The target is a bacterial protein containing a DUF6922 domain. Its binding site is mostly helical, and the binder is a 65-residue minibinder.

Target sequence: MTFPPAVRACLWSYAVSALDIERDRTLIITNVLNYGTKEATKWLFSQYSARQIAAVVQKPLPGRWDKKSLALWALLFGVTPELRGRFSDAYALRSIG

Starting binder sequence: MSREEFREWAALFAEVYKKNAPGPMTRAEAERIFNLMMAGEDVSPGEAEERVDEIVEIWEAVRRQ

Folding the sequences together gives this model.
């Protein structure tokens, strides 16, 4: 499967040729929402439904999200991310000032 | 971030918000979006107000489509 250059830039740590757009959707959505350019993000919405993307934001992969990116996309989709104690503790530790 | 880039992102965010939010974007929400977009940027209060106005303006334009 071939991804646009802007999307491949978000998947730098993966063997892109081995990725499947359906099987690996959670990973692809997560990386594009965290690191993607406007072009990569537009591609994302052309490939997946808003519901599919919102579901990933609602159940964020632990340790994979920039805090600001998660807050932004949660606001835009009107969802409250499900944060577990350990996940929430990890964010809290990074945010304790 | 350039003003052109800011407006392009704001337009994309407005389209997402329109499809998923139950009602119009409030100014408080536009302020939150601005702060998340510009986190860590040194922006004067006057410029911040202008940028938030732009988000509201762009949202209204997108909503009419």
């Amino acid at each position: 499967m071939t991804f646009p250059p802007a999307v491949r830039a978000c998947l730098w740590s993966y063997a892109v040729s081995a990725l499947d757009i359906e099987r690996d959707r959670t990973l692809i959505i997560t990386n594009v929402l965290n690191y993607g350019t406007k072009e990569a993000t537009k591609w994302l919405f052309s490939q997946y439904s808003a519901r599919q993307i919102a579901a990933v934001v609602q159940k964020p992969l632990p340790g994979r999200w920039d805090k600001k990116s998660l807050a932004l996309w949660a606001l835009l989709f009107g969802v409250t991310p499900e944060l577990r104690g350990r996940f929430s503790d990890a964010y809290a530790l990074r945010s304790i000032g | 971030m350039s003003r052109e880039e800011f407006r392009e992102w704001a337009a994309l965010f407005a389209e997402v918000y329109k499809k998923n939010a139950p009602g119009p974007m409030t100014r408080a929400e536009a302020e939150r979006i601005f702060n998340l977009m510009m986190a860590g940027e040194d922006v004067s209060p006057g410029e911040a107000e202008e940028r938030v106005d732009e988000i509201v303006e762009i949202w209204e334009a997108v909503r009419r489509q």

One side of the site is polar, with target Thr37, Lys38, Thr41 and Lys42. The other is hydrophobic, with target Phe45, Ala71, Leu72, Trp73, Leu75, Leu76 and Phe77, bordered by Lys68. The binder's first helix spans both sides, while its second meets the hydrophobic one. All structures and binding outcomes here are computed predictions, not measurements.

## Variant 1: Trp9Ala

With Trp9Ala, predicted affinity is sharply down from the starting design. Binder Trp9, in the first helix, lies against target Thr37, Lys38 and Thr41, and with alanine there the binder cannot be placed reliably. A methyl group probably cannot replace the broad ring that covers the carbon-bearing parts of these polar residues.

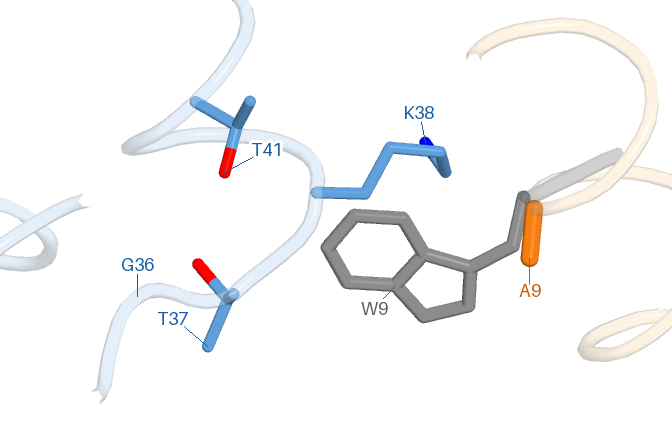
Trp9Ala overlaid on the earlier pose, with the old side chain gray, the new one orange, and target Gly36, Thr37, Lys38 and Thr41 blue. Dashes in these pictures mark polar contacts in a single prediction; the text goes by what most predictions agree on, which may be fewer bonds.

## Variant 2: Leu12Glu and Tyr17Ile

Applied to the starting binder, Leu12Glu and Tyr17Ile are predicted to be highly detrimental to binding. In the first helix, Leu12 originally meets target Thr41 and Lys42, and Tyr17 meets target Leu76. The variant has no dependable binding arrangement. Lost nonpolar contact is a plausible cause, though neither swap can be singled out.

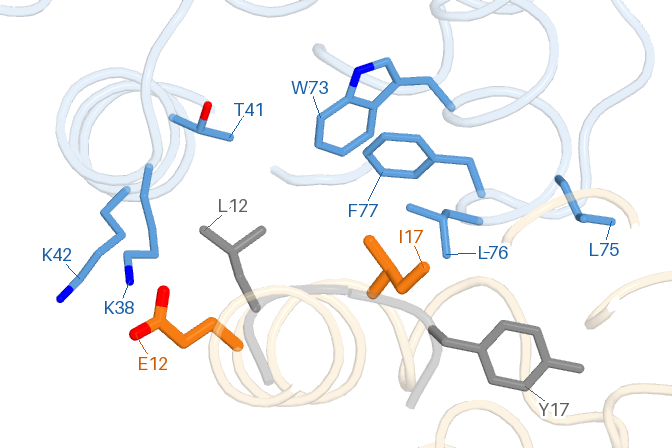
Leu12Glu and Tyr17Ile, with target residues including Thr41, Lys42 and Leu76.

## Variant 3: Phe13Arg

The predicted binding outcome for Phe13Arg, compared with the starting design, is a loss. Phe13, in the binder's first helix, nestles against target Leu72, Trp73 and Leu76. Arginine still reaches the leucines but loses Trp73, and its charged tip probably suits this oily patch poorly.

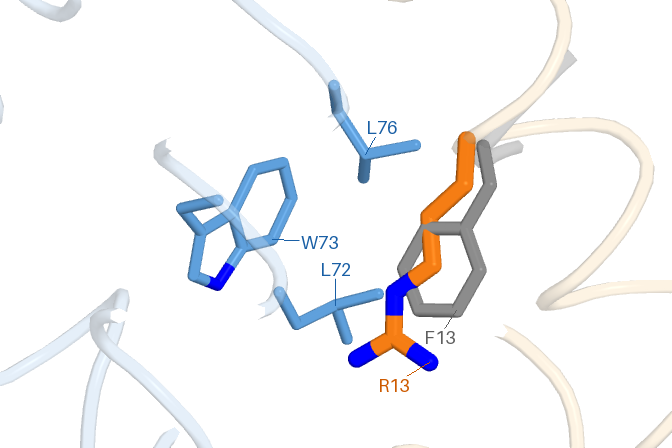
Phe13Arg beside target Leu72, Trp73 and Leu76.

## Variant 4: Phe13Val and Leu36Gln

The modelled outcome of Phe13Val with Leu36Gln is a large loss of binding. Binder Leu36, in the second helix, rests on target Ala71 and Leu72, adjoining the patch under binder Phe13. The variant's position on the target becomes uncertain. Shrinking one side chain and making the other polar may weaken both helices' hold at once.

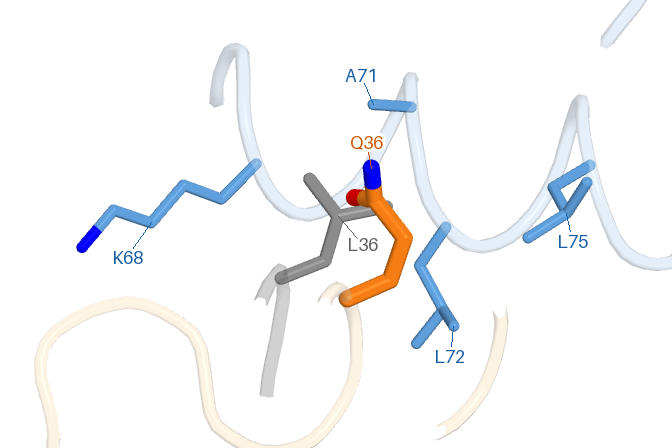
Leu36Gln with target Lys68, Ala71, Leu72 and Leu75.

## Variant 5: Glu4Gln and Lys18His

With Glu4Gln and Lys18His, predicted affinity is up. Neither first-helix position touches the target consistently, before or after, although binder Tyr17 gains contact with target Leu75. The contacts offer no direct explanation for the improvement. Both swaps are carried forward in the best design so far.

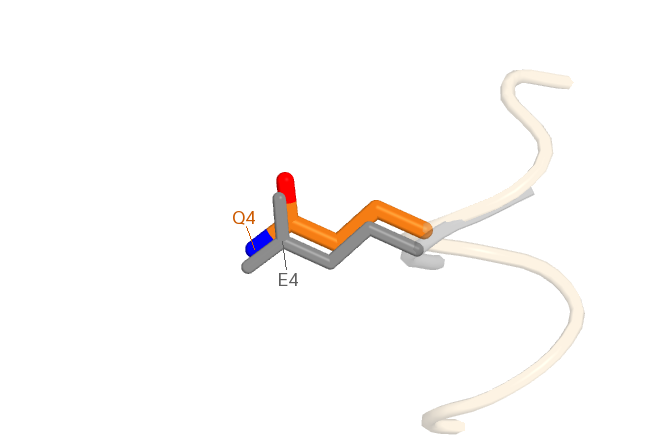
Glu4Gln, with no target residue near enough to draw.

## Variant 6: Trp9Gln

Applied to this updated binder, Trp9Gln is predicted to be very damaging to binding. Where tryptophan covers target Thr37, Lys38 and Thr41, glutamine only grazes Lys38. Binder Leu12 also loses target Lys42, and binder Tyr17 loses target Leu75. A flexible polar amide seems a poor substitute for a wide, rigid ring.

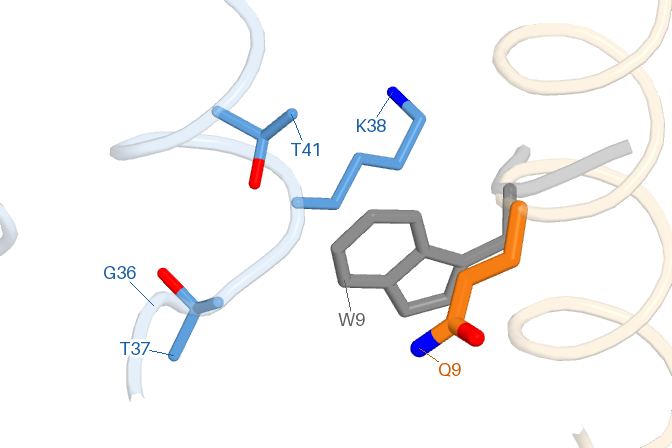
Trp9Gln beside target Gly36, Thr37, Lys38 and Thr41.

## Variant 7: Leu12Asp

Against the best design so far, the computed binding outcome for Leu12Asp is a heavy loss. Leucine contacts target Thr41 and Lys42, whereas aspartate yields no trustworthy complex. An acid near lysines can look attractive, but much of a lysine side chain is hydrocarbon. A short carboxylate here probably gives up nonpolar contact and is costly to remove from water.

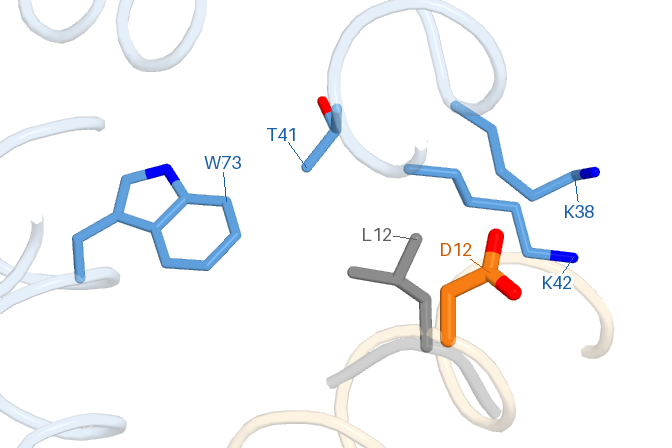
Leu12Asp overlaid on the earlier pose, with target Lys38, Thr41, Lys42 and Trp73.

## Variant 8: Trp9Thr and Phe13Tyr

The expected outcome of Trp9Thr with Phe13Tyr is a loss of binding. Threonine keeps none of tryptophan's steady contacts, while tyrosine preserves phenylalanine's contacts with target Leu72, Trp73 and Leu76. This points toward binder position 9 as the cause, although the pairing leaves tyrosine's own effect unknown.

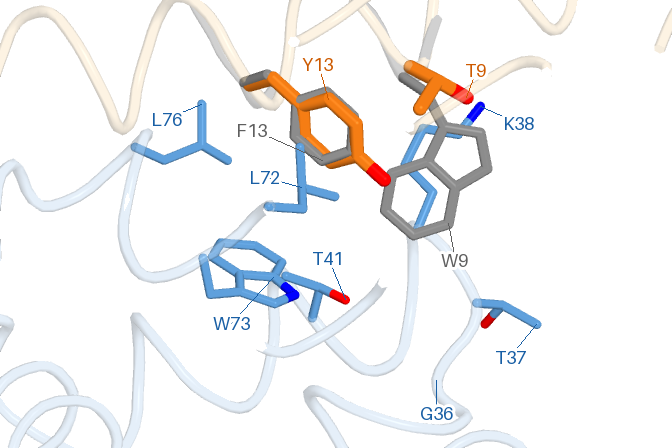
Trp9Thr and Phe13Tyr, with target residues including Thr37, Lys38, Thr41, Leu72, Trp73 and Leu76.

## Variant 9: Leu12Ile

Predicted affinity goes up with Leu12Ile. The side chain keeps target Lys42 and trades Thr41 for Lys38, while binder Glu5 gains a salt bridge to that same Lys38. Isoleucine is hydrophobic like leucine but branches closer to the backbone, which may help settle the lysine beside the acid. The swap joins the best design so far.

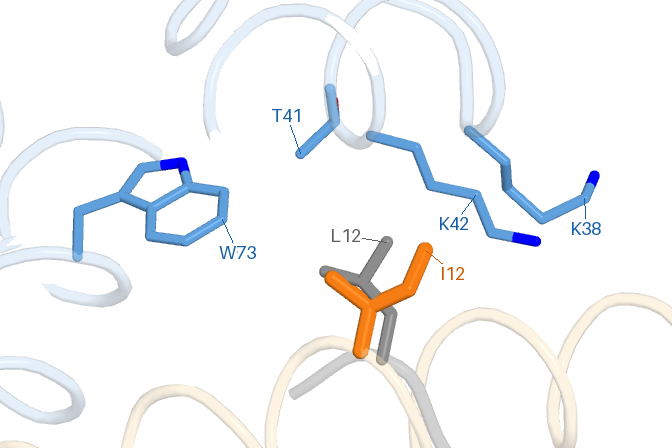
Leu12Ile with target Lys38, Thr41, Lys42 and Trp73.

## Variant 10: Trp9Tyr and Ile12Asp

In this binder, Trp9Tyr and Ile12Asp are predicted to be severely detrimental to binding. Both original side chains lean on target Lys38 and its neighbours, and without them no convincing placement emerges. Aspartate at binder position 12 is already damaging alone, so this says little about whether tyrosine can replace tryptophan.

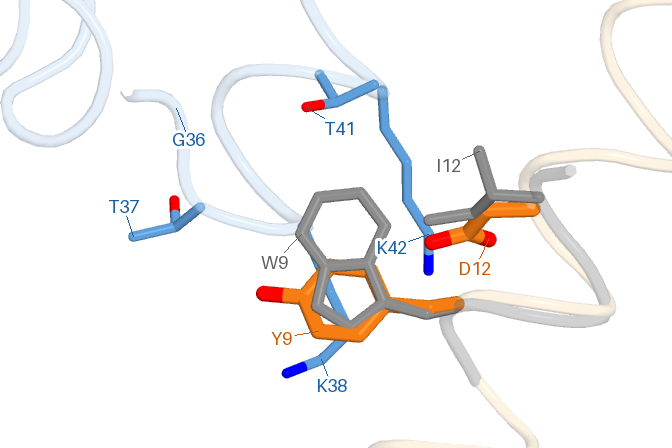
Trp9Tyr and Ile12Asp overlaid on the earlier pose, with target residues including Thr37, Lys38, Thr41 and Lys42.

## Variant 11: Ile12Leu and Ala21Val

The predicted binding outcome for Ile12Leu with Ala21Val, relative to the best design so far, is a wash. Leucine meets target Thr41, Lys42 and Trp73 but leaves Lys38, and binder Glu5 loses its salt bridge. In the binder's loop, valine, like alanine, only skims the region around target Leu76 and Phe77. It might offset the return to leucine, but the contacts do not establish that. Neither swap is kept.

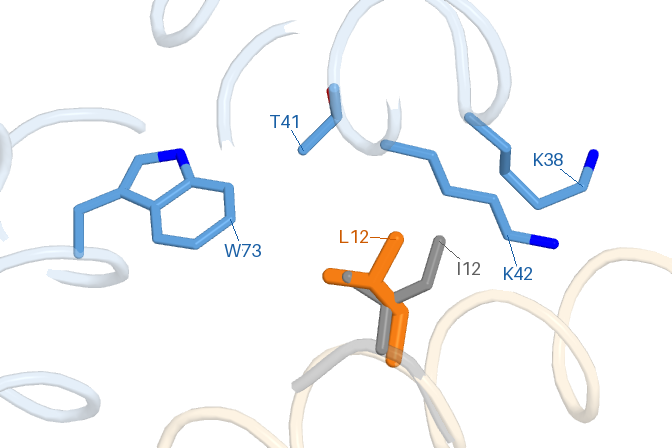
Ile12Leu with target Lys38, Thr41, Lys42 and Trp73.

## Variant 12: Glu8Asp and Leu36Asp

The computed outcome of Glu8Asp with Leu36Asp is weaker binding. In the first helix, Asp8 retains glutamate's contact and salt bridge with target Lys38, though binder Glu5 loses its bridge. Binder Asp36 keeps target Leu72 but lets go of Lys68 and Ala71, while binder Glu29 gains target Leu75. Placing a charge against the hydrophobic patch is a likely cost, though it is not tested alone.

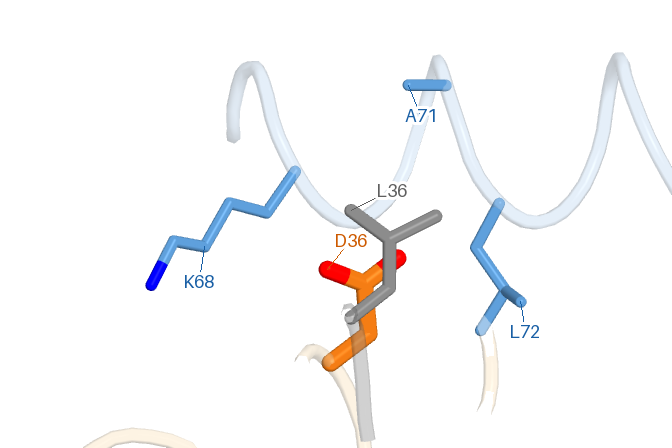
Leu36Asp beside target Lys68, Ala71 and Leu72.

## Variant 13: Ile12Asp and Asn20Tyr

With Ile12Asp and Asn20Tyr, predicted affinity drops steeply. Beforehand, binder Ile12 meets target Lys38 and Lys42, and Asn20, late in the first helix, meets target Phe77. Afterward, the complex is too uncertain to read. The aspartate could account for this, as in earlier variants, leaving the tyrosine's effect unresolved.

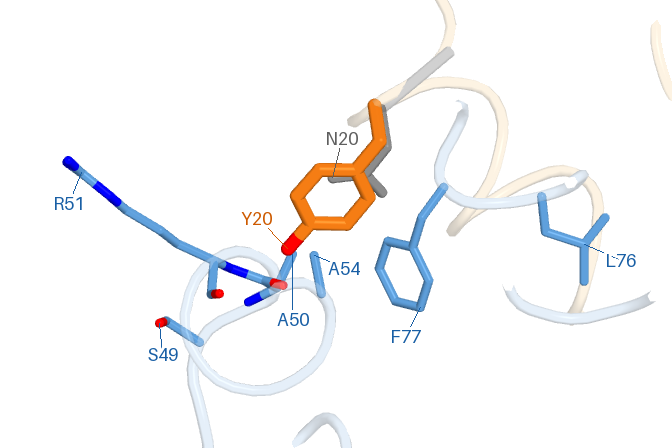
Asn20Tyr overlaid on the earlier pose, with target residues including Ala50, Leu76 and Phe77.

## Variant 14: Glu5Asp and Glu29Thr

Applied together, Glu5Asp and Glu29Thr are predicted to be beneficial for binding. The shorter acid in the first helix keeps the salt bridge to target Lys38. In the second helix, Thr29 sits against target Leu75, which glutamate only brushes, while binder Tyr17 and Ile33 lose that leucine. An uncharged side chain with a methyl group plausibly suits leucine better, but either swap could be responsible. Both are carried forward.

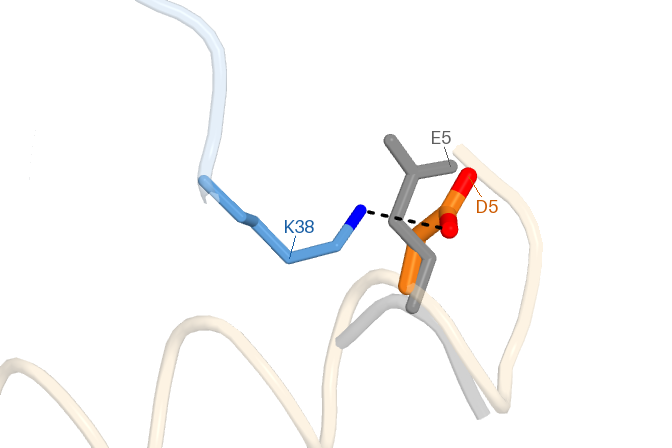
Glu5Asp beside target Lys38.

## Variant 15: Ala39Phe

Compared with the best design so far, the modelled binding outcome for Ala39Phe is essentially even. This binder loop position contacts target Lys68 with either side chain, and binder Ile33 regains target Leu75. The ring finds no new partner, suggesting that bulk adds little at this edge. Alanine stays.

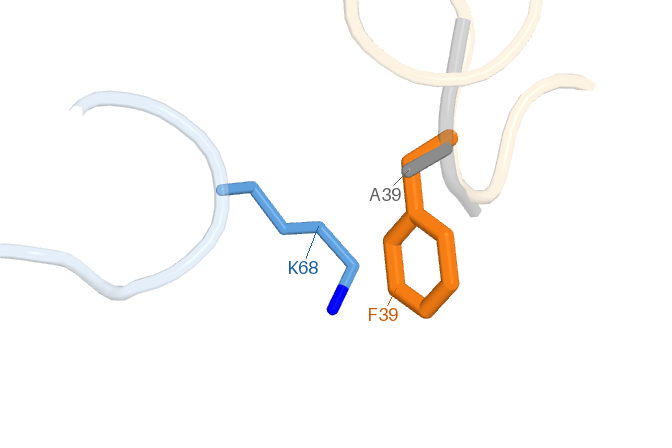
Ala39Phe beside target Lys68.

## Variant 16: Trp9Gln and Ala21Trp

The predicted outcome of Trp9Gln with Ala21Trp is a large loss of binding. Binder Gln9 makes only glancing contact with target Gly36, Thr37 and Lys38. In the loop, where alanine hardly reaches target Leu76, Trp21 hydrogen-bonds to the backbone of target Leu75 and rests on Gly78. Binder Ile33 gains target Leu75, and binder Val16 loses target Trp73. The added contacts apparently cannot make up for the missing ring at position 9.

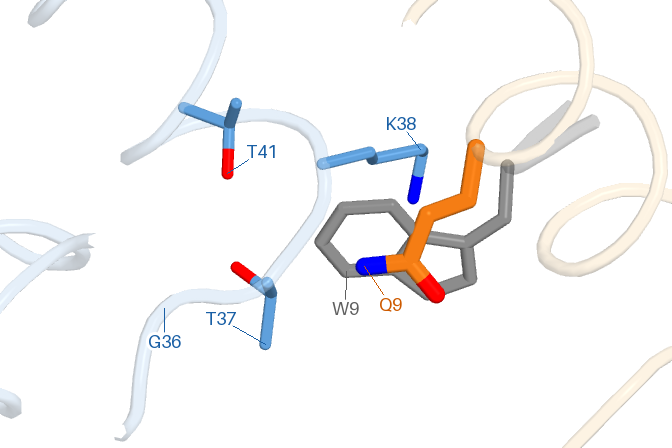
Trp9Gln with target Gly36, Thr37, Lys38 and Thr41.

## Variant 17: Trp9Gln

With Trp9Gln alone, predicted affinity is again far down. Glutamine scarcely reaches target Lys38 and leaves Thr37 and Thr41, although binder Ile33 picks up target Leu75. This swap is therefore enough for a large predicted loss without any change at position 21, even in the improved binder.

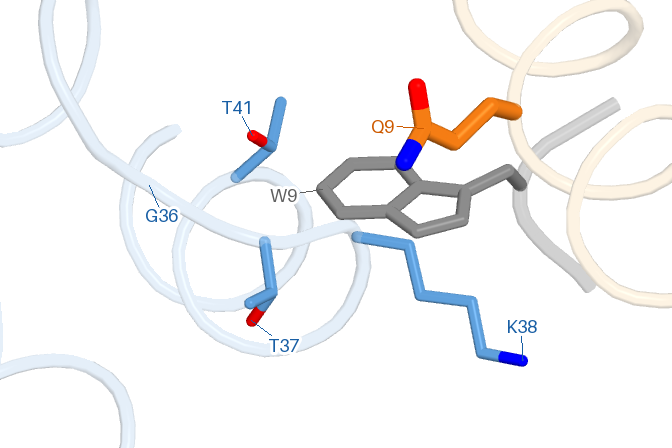
Trp9Gln near target Gly36, Thr37, Lys38 and Thr41.

## Variant 18: Val16Gly and Ala39Glu

Applied to this binder, Val16Gly and Ala39Glu are predicted to harm binding greatly. Val16, in the first helix, fits among target Phe45, Trp73, Leu76 and Phe77, whereas glycine has only faint contact with the phenylalanines. Binder Glu39 keeps alanine's contact with target Lys68.

Elsewhere, binder Ile12 gains target Thr41 and Phe45, binder Ile33 trades target Leu72 for Leu75, and binder Thr29 and Leu36 lose target Leu75 and Lys68, respectively. Glycine probably leaves a hydrophobic gap and may loosen the helix, though the glutamate could also contribute.

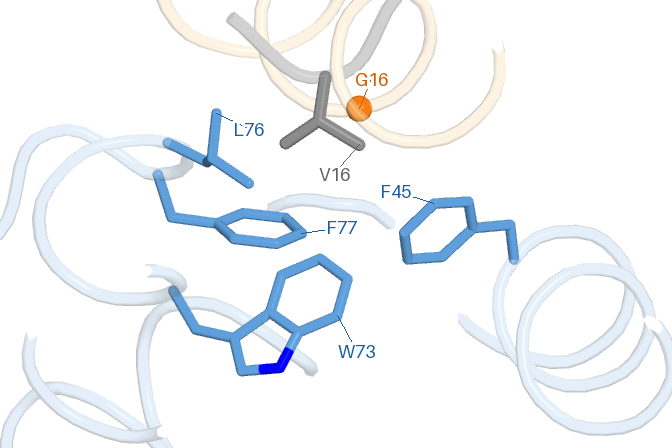
Val16Gly with target Phe45, Trp73, Leu76 and Phe77.

## Variant 19: Glu8Gln and Val16Leu

The expected binding outcome for Glu8Gln with Val16Leu, against the best design so far, is a major loss. Binder Gln8 still lies against target Lys38 but cannot form the salt bridge. Binder Leu16 keeps target Trp73, Leu76 and Phe77 but loses Phe45, and binder Ile33 shifts from target Leu72 to Leu75. The missing charge, a poorer fit by the longer leucine, or both may be responsible.

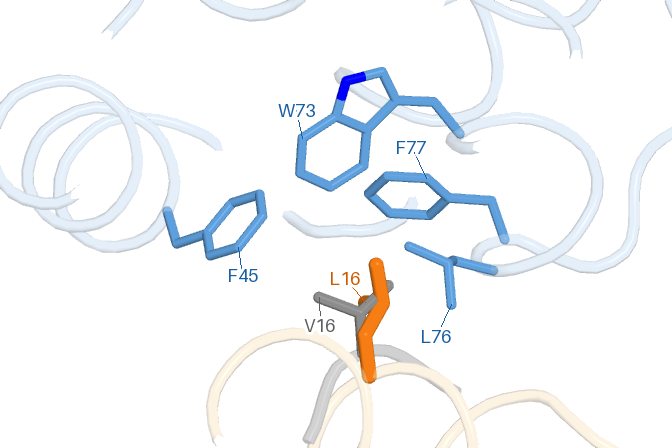
Val16Leu with target Phe45, Trp73, Leu76 and Phe77.

## The resulting design

The best design overall is variant 14, which carries Glu4Gln, Glu5Asp, Leu12Ile, Lys18His and Glu29Thr. It is predicted to bind far better than the starting design, and its interface is modelled with confidence.

Final binder sequence: MSRQDFREWAAIFAEVYHKNAPGPMTRATAERIFNLMMAGEDVSPGEAEERVDEIVEIWEAVRRQ

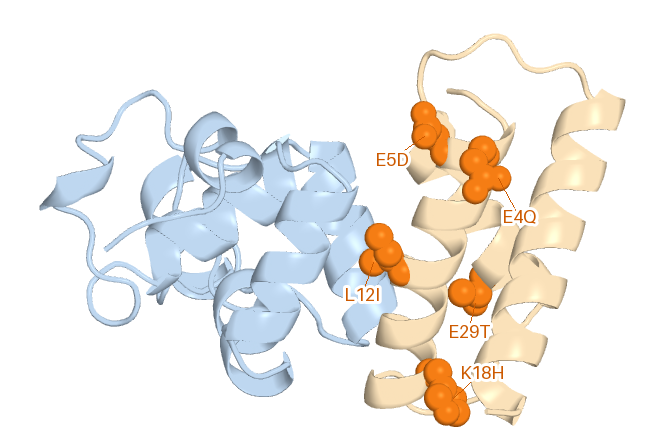
The whole final complex, with the target pale blue, the binder pale orange, and side chains that differ from the start as orange spheres.

## What this target wants from a binder

On the polar side, the predictions favor surrounding target Lys38 with both nonpolar surface and negative charge. Binder Trp9 has the clearest support, with its broad ring over target Thr37, Lys38 and Thr41. Position 12 does best with a branched hydrophobic side chain, with isoleucine ahead of leucine in the direct comparison. Acids at binder positions 5 and 8 supply salt bridges, although their separate worth is untested.

On the hydrophobic side, the predictions favor an aromatic ring at binder position 13, a compact valine at 16 and leucine at 36. Binder Tyr17, Asn20, Thr29, Arg32 and Ile33 complete the cover over target Leu72, Leu75, Leu76 and Phe77.

The predictions argue most directly against alanine or glutamine at binder position 9, aspartate at 12 despite the nearby lysines, and arginine at 13. Paired swaps also caution against glycine or leucine at 16, a polar or acidic residue at 36, and removing the charge at 8. Extra bulk in the loops, at 21 or 39, shows no clear predicted benefit.